# Reshaping a nanobody against a bacterial DNA repair protein

The surface that concerned us belonged to a DNA repair protein from Pseudomonadota, possibly a single domain of it. The nanobody covered a stretch of strands and loops rich in acidic residues, along with the face of a neighboring helix.

The target's sequence: MNTMTVDDFHATIEFDPELDMFRGEILGLNGGADFYGKNPKELRTELKRSLQTFLDVCKEKGIEPRRHIA

The starting nanobody: QVQLQESGGGLVQAGGSLRLSCAASGQTYSLALMGWFRQAPGKEREFVALISWYGDNAYYADSVQGRFTISRDNAETTVYLQMNSLKPEDTAVYYCAALEGYDFFSRPRSRYWGQGTQVTVSS

Predicted starting complex, target first:
Amino acid sequence: MNTMTVDDFHATIEFDPELDMFRGEILGLNGGADFYGKNPKELRTELKRSLQTFLDVCKEKGIEPRRHIA
Amino acid sequence: QVQLQESGGGLVQAGGSLRLSCAASGQTYSLALMGWFRQAPGKEREFVALISWYGDNAYYADSVQGRFTISRDNAETTVYLQMNSLKPEDTAVYYCAALEGYDFFSRPRSRYWGQGTQVTVSS
Repeated sequence: MNTMTVDDFHATIEFDPELDMFRGEILGLNGGADFYGKNPKELRTELKRSLQTFLDVCKEKGIEPRRHIA
Repeated sequence: QVQLQESGGGLVQAGGSLRLSCAASGQTYSLALMGWFRQAPGKEREFVALISWYGDNAYYADSVQGRFTISRDNAETTVYLQMNSLKPEDTAVYYCAALEGYDFFSRPRSRYWGQGTQVTVSS
């Protein structure tokens, strides 16, 4: 499985045949954040945007953004 | 959780143009992509165009690249597909699609589909 990392967050990358492009899923979140792109440059850009959106909402709502692992 | 209302289909002569619209309502901040798929009789549904909900990226199927343009109205949660230089091969039911990319309590993320609008291109 292909992976990508930004700001200590890891994501998995898989091809999505319904969309004919790559789908990313950010790991370790208390929730979920996906991103999409056709090439690695787009994927890194969209990962950063998607992560920032998730974190901003968590901060606004008082939600712990990282998954708690016992 | 997301509701889609689409419009703009119809009958047009080859070489003509049509503009499709799809308005999204509900929990639209959860979306990552929105756009269009199409299905002709006896064929599988195929990707046409998608636009990033939060970004500037637009994606097109090879068969429509250069002829179709997807755009979003920043004042409304509406996505448009401008279809130019239409061919009989473009005849299909066009479906608006909205793809969730966020959740905040580990809920399943969904893909939503509109009711479909018929586009018919006569030669």

Every structure and outcome here was computed from modeled interfaces, and none was measured. Residues are numbered sequentially along each chain, without an antibody numbering scheme. All swaps were made in the binder, and each candidate was compared with the current lead, initially the starting nanobody.

## 1. Y59F

We began in CDR2, where Tyr59 rested on the target's Met21. We modeled Y59F, and it appeared to leave binding about the same. Phenylalanine kept Met21 and also met the target's Tyr36 and Glu42, so the hydroxyl seemed dispensable at this stage. The swap was not kept.

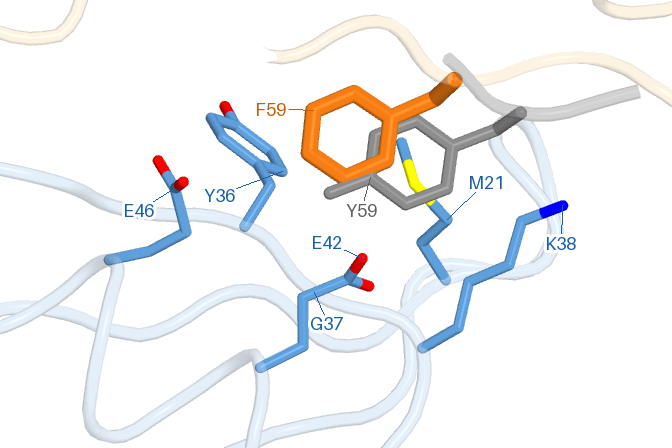
Y59F near the target's Met21, Tyr36 and Glu42, with the old side chain gray, the new one orange and target residues blue. Each close-up shows one of several predicted models, with close polar atoms joined by dashes; the description keeps to bonds found in a majority of the models.

## 2. L99F

In CDR3, Leu99 lay against the target's Leu19. Introducing L99F left predicted affinity essentially unchanged. The ring still reached Leu19, but the binder's Arg111 lost that contact, and its Tyr102 traded the target's Ser50 for Val57. Extra bulk apparently just rearranged things, and the current lead stayed.

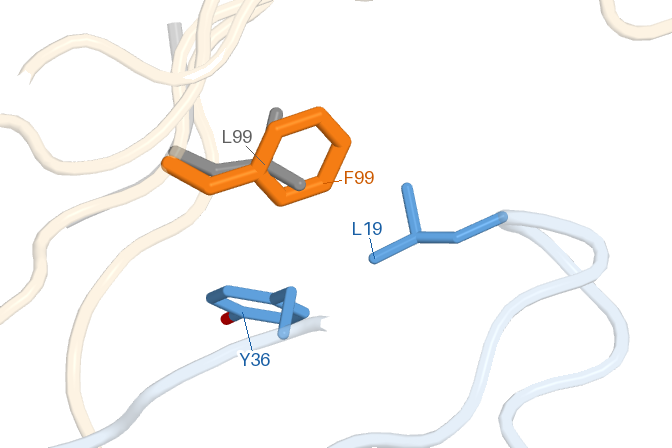
L99F beside the target's Leu19 and Tyr36.

## 3. R111A

Arg111, also in CDR3, formed salt bridges with the target's Asp16 and Glu18, touched Leu19 and sat near the like-charged Arg23. With R111A introduced, binding was predicted to weaken. No reliable pose emerged, but losing those salt bridges was a plausible cause, and we dropped the candidate.

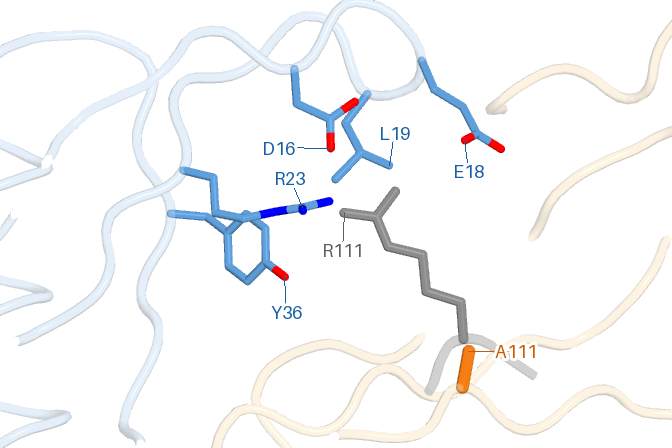
R111A with the target's Asp16, Glu18 and Leu19.

## 4. G101K and R109H

Gly101 made a backbone hydrogen bond with the target's Asp34. Arg109 formed salt bridges with the target's Glu25 and Asp34, lying against Gly32 and near Arg23. Together, G101K and R109H weakened predicted binding. The complex could not be placed confidently, and this discarded pair could not tell us which swap mattered.

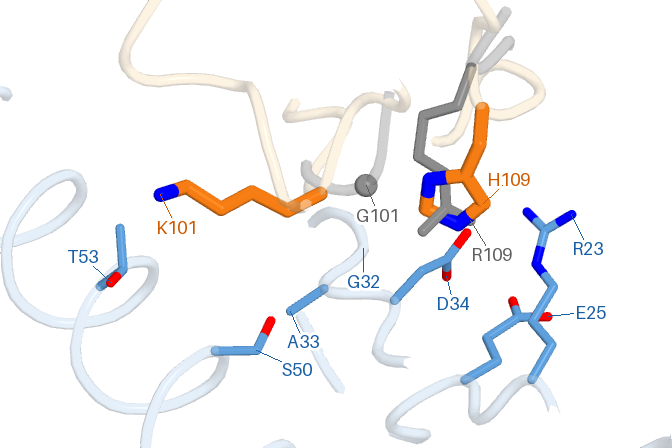
G101K and R109H near the target's Glu25, Gly32 and Asp34.

## 5. G101K

Next came G101K alone, at the glycine bonded to the backbone of the target's Asp34. The binder ended up binding worse in the prediction, without a dependable pose. This swap was thus enough to do harm, perhaps because a long side chain obstructed the close approach of the backbones. Glycine stayed.

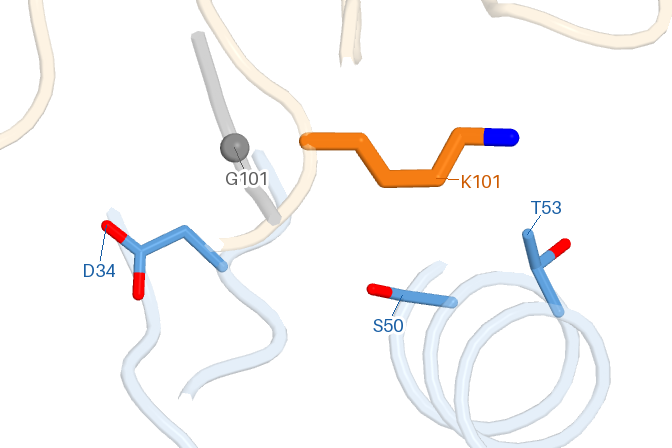
G101K with the target's Asp34, Ser50 and Thr53.

## 6. F105Y

Phe105 in CDR3 leaned on the target's Ile63. When we modeled F105Y, binding appeared largely unaffected. Tyrosine retained Ile63 and added contact with the target's Asn30, including a backbone hydrogen bond. Those additions brought no evident benefit, and the current lead stood.

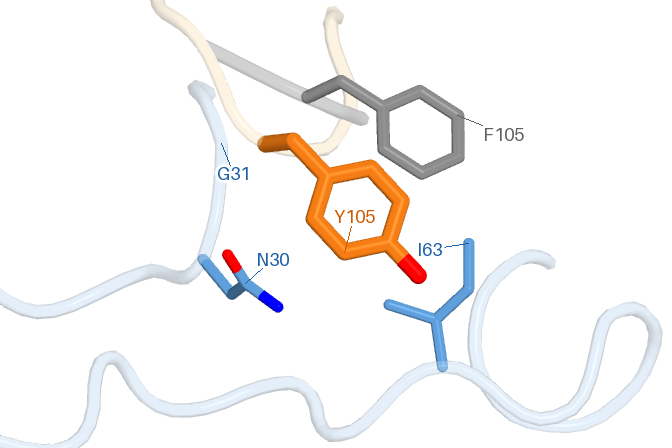
F105Y beside the target's Asn30 and Ile63.

## 7. N57D and F105G

Asn57 in CDR2 hydrogen-bonded to the target's Glu46, while Phe105 touched its Ile63. Introducing N57D and F105G left computed affinity about where it was. Aspartate gained a salt bridge to the target's Arg49 but faced Glu46's like charge, and glycine made no lasting contact. Gains and losses may have canceled; neither swap was kept.

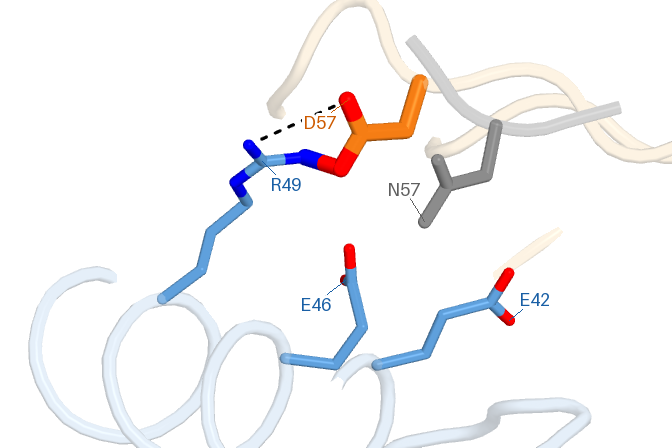
N57D near the target's Glu46 and Arg49.

## 8. Y59F and F104H

Tyr59 touched the target's Met21, and CDR3's Phe104 nestled among its Phe54, Val57, Cys58 and Ile63. With Y59F and F104H introduced, binding was expected to weaken, and the pose was uncertain. Since Y59F alone had been neutral, suspicion fell on placing polar histidine against a hydrophobic patch. We kept neither.

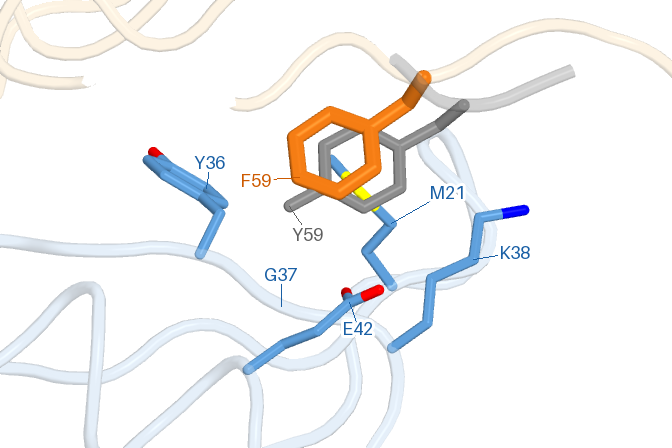
Y59F with the target's Met21, Tyr36 and Glu42.

## 9. Y102F

Tyr102 in CDR3 contacted the target's Ala33, Ser50 and Thr53, with a hydrogen bond to Ser50. Y102F had little effect on predicted binding. The ring gave up Ser50 and gained the target's Phe54 and Val57, so hydrophobic contact probably compensated for the lost bond. Tyrosine remained.

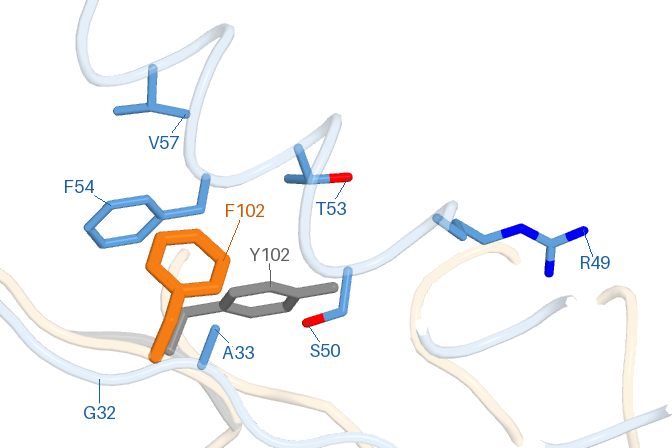
Y102F among the target's Ala33, Ser50, Thr53, Phe54 and Val57.

## 10. R111F

We returned to Arg111, partner of the target's Asp16, Glu18 and Leu19. As for R111F, the binder came out binding worse in the model, with no trustworthy pose. A ring might suit Leu19, but it could not replace salt bridges, which may explain the result. Arginine stayed.

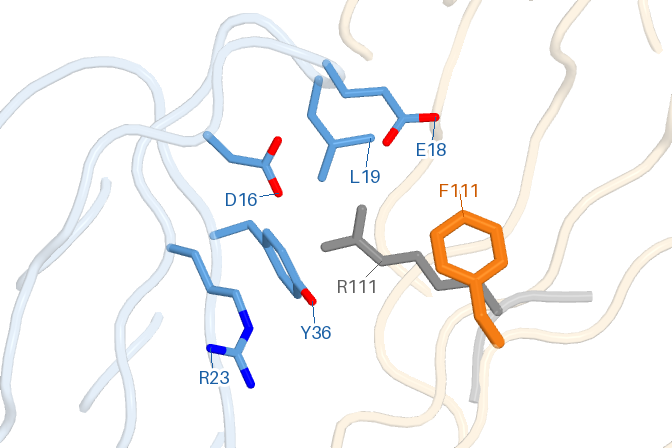
R111F near the target's Asp16, Glu18 and Leu19.

## 11. R109Y

Arg109 paired with the target's Glu25 and Asp34. Here we modeled R109Y, and it appeared to impair binding. Without a settled pose, the cause stayed open, though a broad, rigid ring might fit poorly beside the target's Gly32. The candidate was set aside.

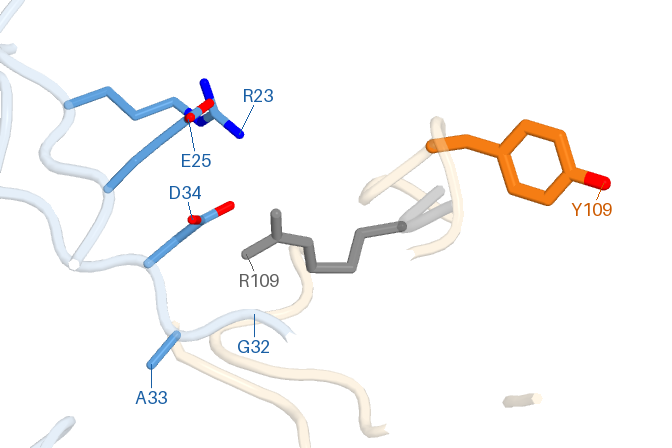
R109Y with the target's Glu25, Gly32 and Asp34.

## 12. L33I and R111K

Leu33 in CDR1 rested on the target's Tyr36, and Arg111 paired with its Asp16 and Glu18. Introducing L33I and R111K decreased predicted affinity and left the pose unresolved. Lysine preserved the charge, so arginine's reach and forked tip may have mattered, although L33I could also have been responsible. Neither went forward.

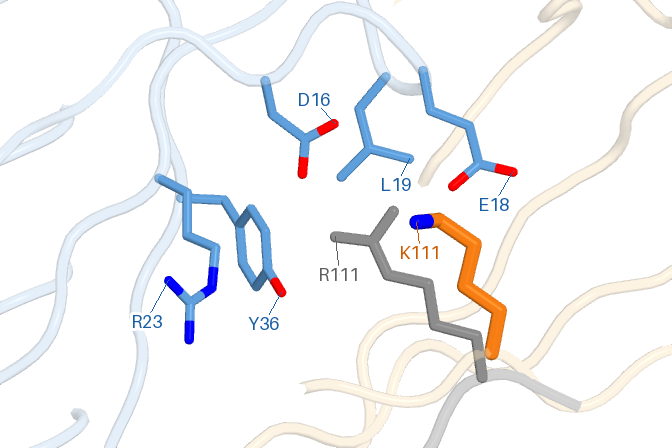
R111K, laid onto the earlier design's pose, near the target's Asp16 and Glu18.

## 13. R109V and R111H

Arg109 engaged the target's Glu25 and Asp34, and Arg111 its Asp16 and Glu18. With R109V and R111H introduced, binding was predicted to decline, and no convincing pose was found. Earlier results made the loss of Arg111 a likely contributor, while valine's role was unknown. The current lead held.

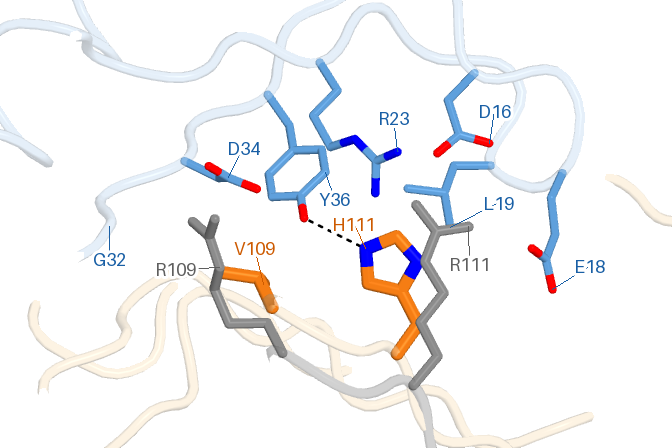
R109V and R111H with the target's Asp16, Glu18, Gly32 and Asp34.

## 14. G101R and R111N

Gly101 bonded to the backbone of the target's Asp34, while Arg111 bridged to its Asp16 and Glu18. G101R with R111N weakened modeled binding, leaving no clear pose. Both positions had proved sensitive alone, so either swap could have contributed, and we kept neither.

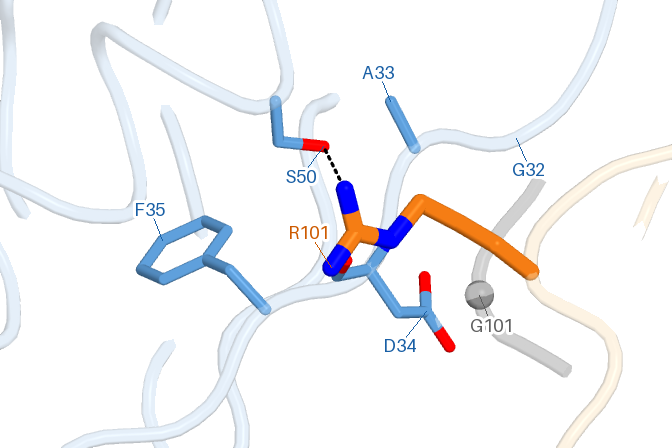
G101R near the target's Ala33, Asp34 and Phe35.

## 15. R109E

This swap reversed the charge of Arg109, which faced the target's Glu25 and Asp34. With R109E, the binder was predicted to bind about as well as before. Glutamate held no steady contact with the target, suggesting that Arg109's salt bridges were worth less than they looked. The current lead was unchanged.

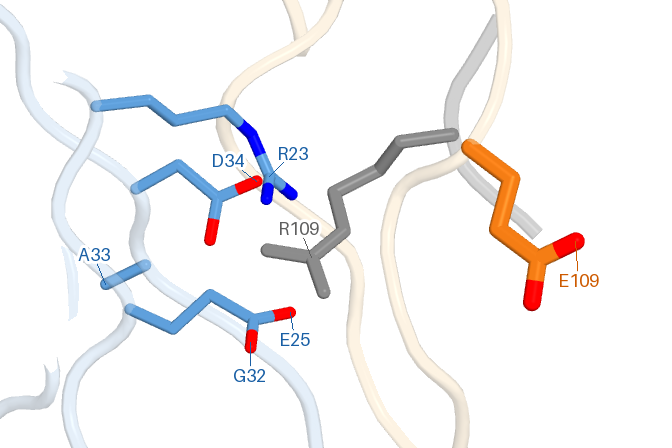
R109E with the target's Arg23, Glu25 and Asp34.

## 16. G101D and R111G

Again we met Gly101, bonded to the target's Asp34, and Arg111, paired with its Asp16 and Glu18. We modeled G101D with R111G, and binding appeared greatly impaired. No pose was credible, but adding negative charge and removing positive charge plausibly suited this acidic surface badly. Both swaps were dropped.

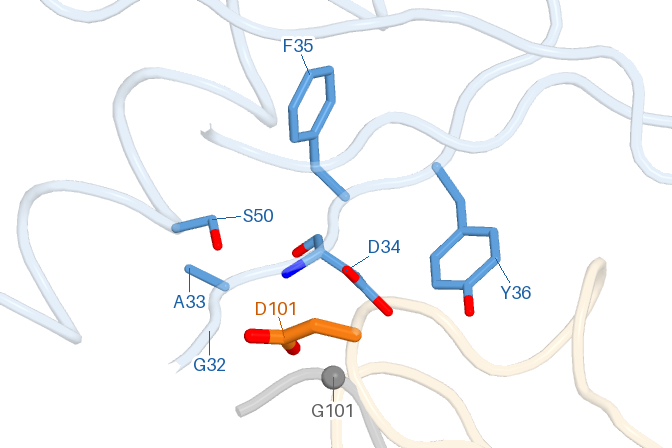
G101D, laid onto the earlier design's pose, near the target's Asp34 and Tyr36.

## 17. F104I and R109L

Phe104 sat against the target's Phe54, Val57, Cys58 and Ile63, and Arg109 paired with its Glu25 and Asp34. Introducing F104I and R109L increased predicted affinity, making this candidate the current lead.

Isoleucine exchanged Cys58 for the target's Lys61, while leucine lay along its Gly32, Ala33 and Asp34. Elsewhere, the binder's Tyr59 gained a hydrogen bond to Glu42, its Arg107 reached Gly31, its Tyr102 traded Ser50 for Val57, and its Asn57 lost the bond to Glu46. The aliphatic side chains may have seated CDR3 better, but neither swap could be credited alone.

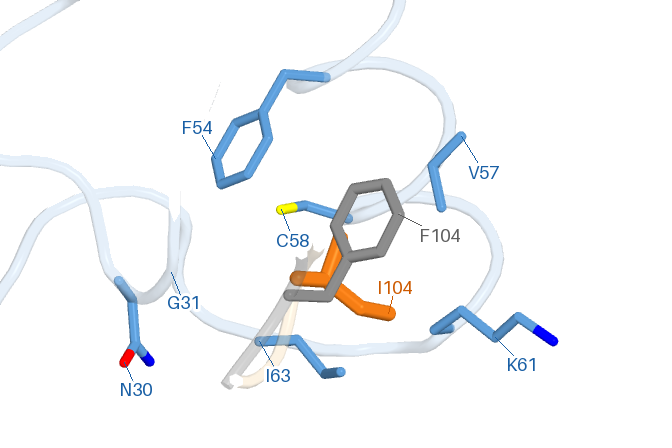
F104I among the target's Phe54, Val57, Cys58, Lys61 and Ile63.

## 18. L99I

In the current lead, Leu99 touched the target's Leu19 and Tyr36. With L99I introduced, binding was predicted to improve. Isoleucine kept both partners, and the binder's Arg111 gained a hydrogen bond to Tyr36. Moving the side chain's branch point may have helped that arginine settle. This candidate became the current lead.

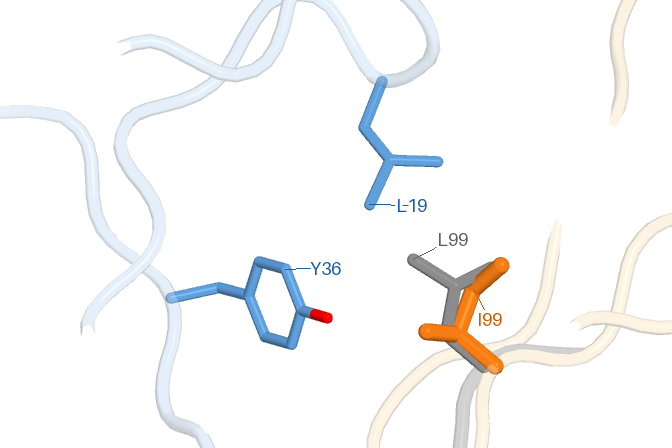
L99I beside the target's Leu19 and Tyr36.

## 19. Y102G and F105G

Tyr102 now covered the target's Ala33, Thr53, Phe54 and Val57, and Phe105 touched its Ile63. Y102G with F105G sharply weakened predicted binding, so neither was kept. Gly102 only grazed the target's Gly32 and Ala33, Gly105 made a backbone hydrogen bond with Asn30, and the binder's Ile104 picked up Cys58. Because F105G had been tolerated in an earlier pair, losing Tyr102's ring was the likelier cause.

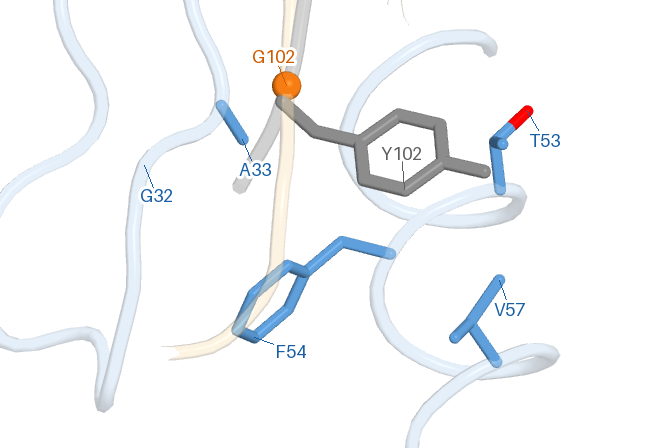
Y102G near the target's Ala33, Thr53, Phe54 and Val57.

## What the predictions favored

The best design was candidate 18, carrying L99I, F104I and R109L. It was predicted to bind far better than the start, with moderate confidence in the modeled interface.

Its sequence: QVQLQESGGGLVQAGGSLRLSCAASGQTYSLALMGWFRQAPGKEREFVALISWYGDNAYYADSVQGRFTISRDNAETTVYLQMNSLKPEDTAVYYCAAIEGYDIFSRPLSRYWGQGTQVTVSS

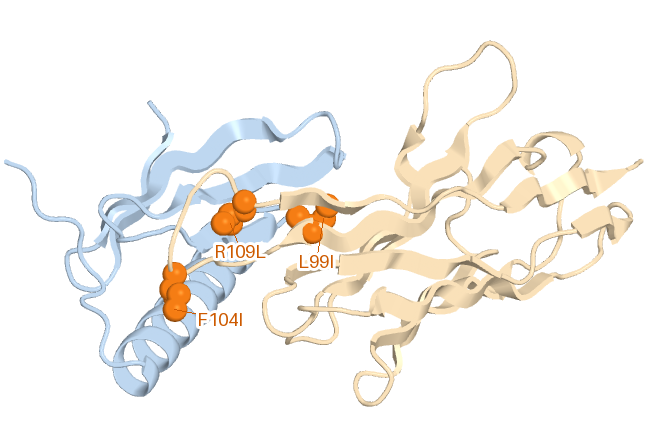
The final complex, with the target pale blue, the binder pale orange and side chains that differ from the start as orange spheres.

CDR3 carried most of this interface, supported by the binder's Leu33 on the target's Tyr36, Tyr59 on Met21 and Glu42, and framework Arg45 on Glu18. The predictions favored arginine at binder position 111, facing the target's Asp16 and Glu18, and glycine at 101, against the backbone of Asp34. Every candidate that replaced either fared worse.

They also favored hydrophobic contact of the right shape: isoleucine at binder position 99 against the target's Leu19 and Tyr36, an aromatic ring at 102 against the helix, and, as a pair, isoleucine at 104 and leucine at 109. Positive charge at 109 seemed optional, and in the final model the binder's Arg107 paired with the target's Glu25 and Asp34 instead. Positions 59 and 105 accepted either phenylalanine or tyrosine in the starting design.

Beyond preserving the binder's Gly101 and Arg111, the predictions argued against tyrosine at 109 and, less directly, against histidine at 104 or stripping the ring from 102.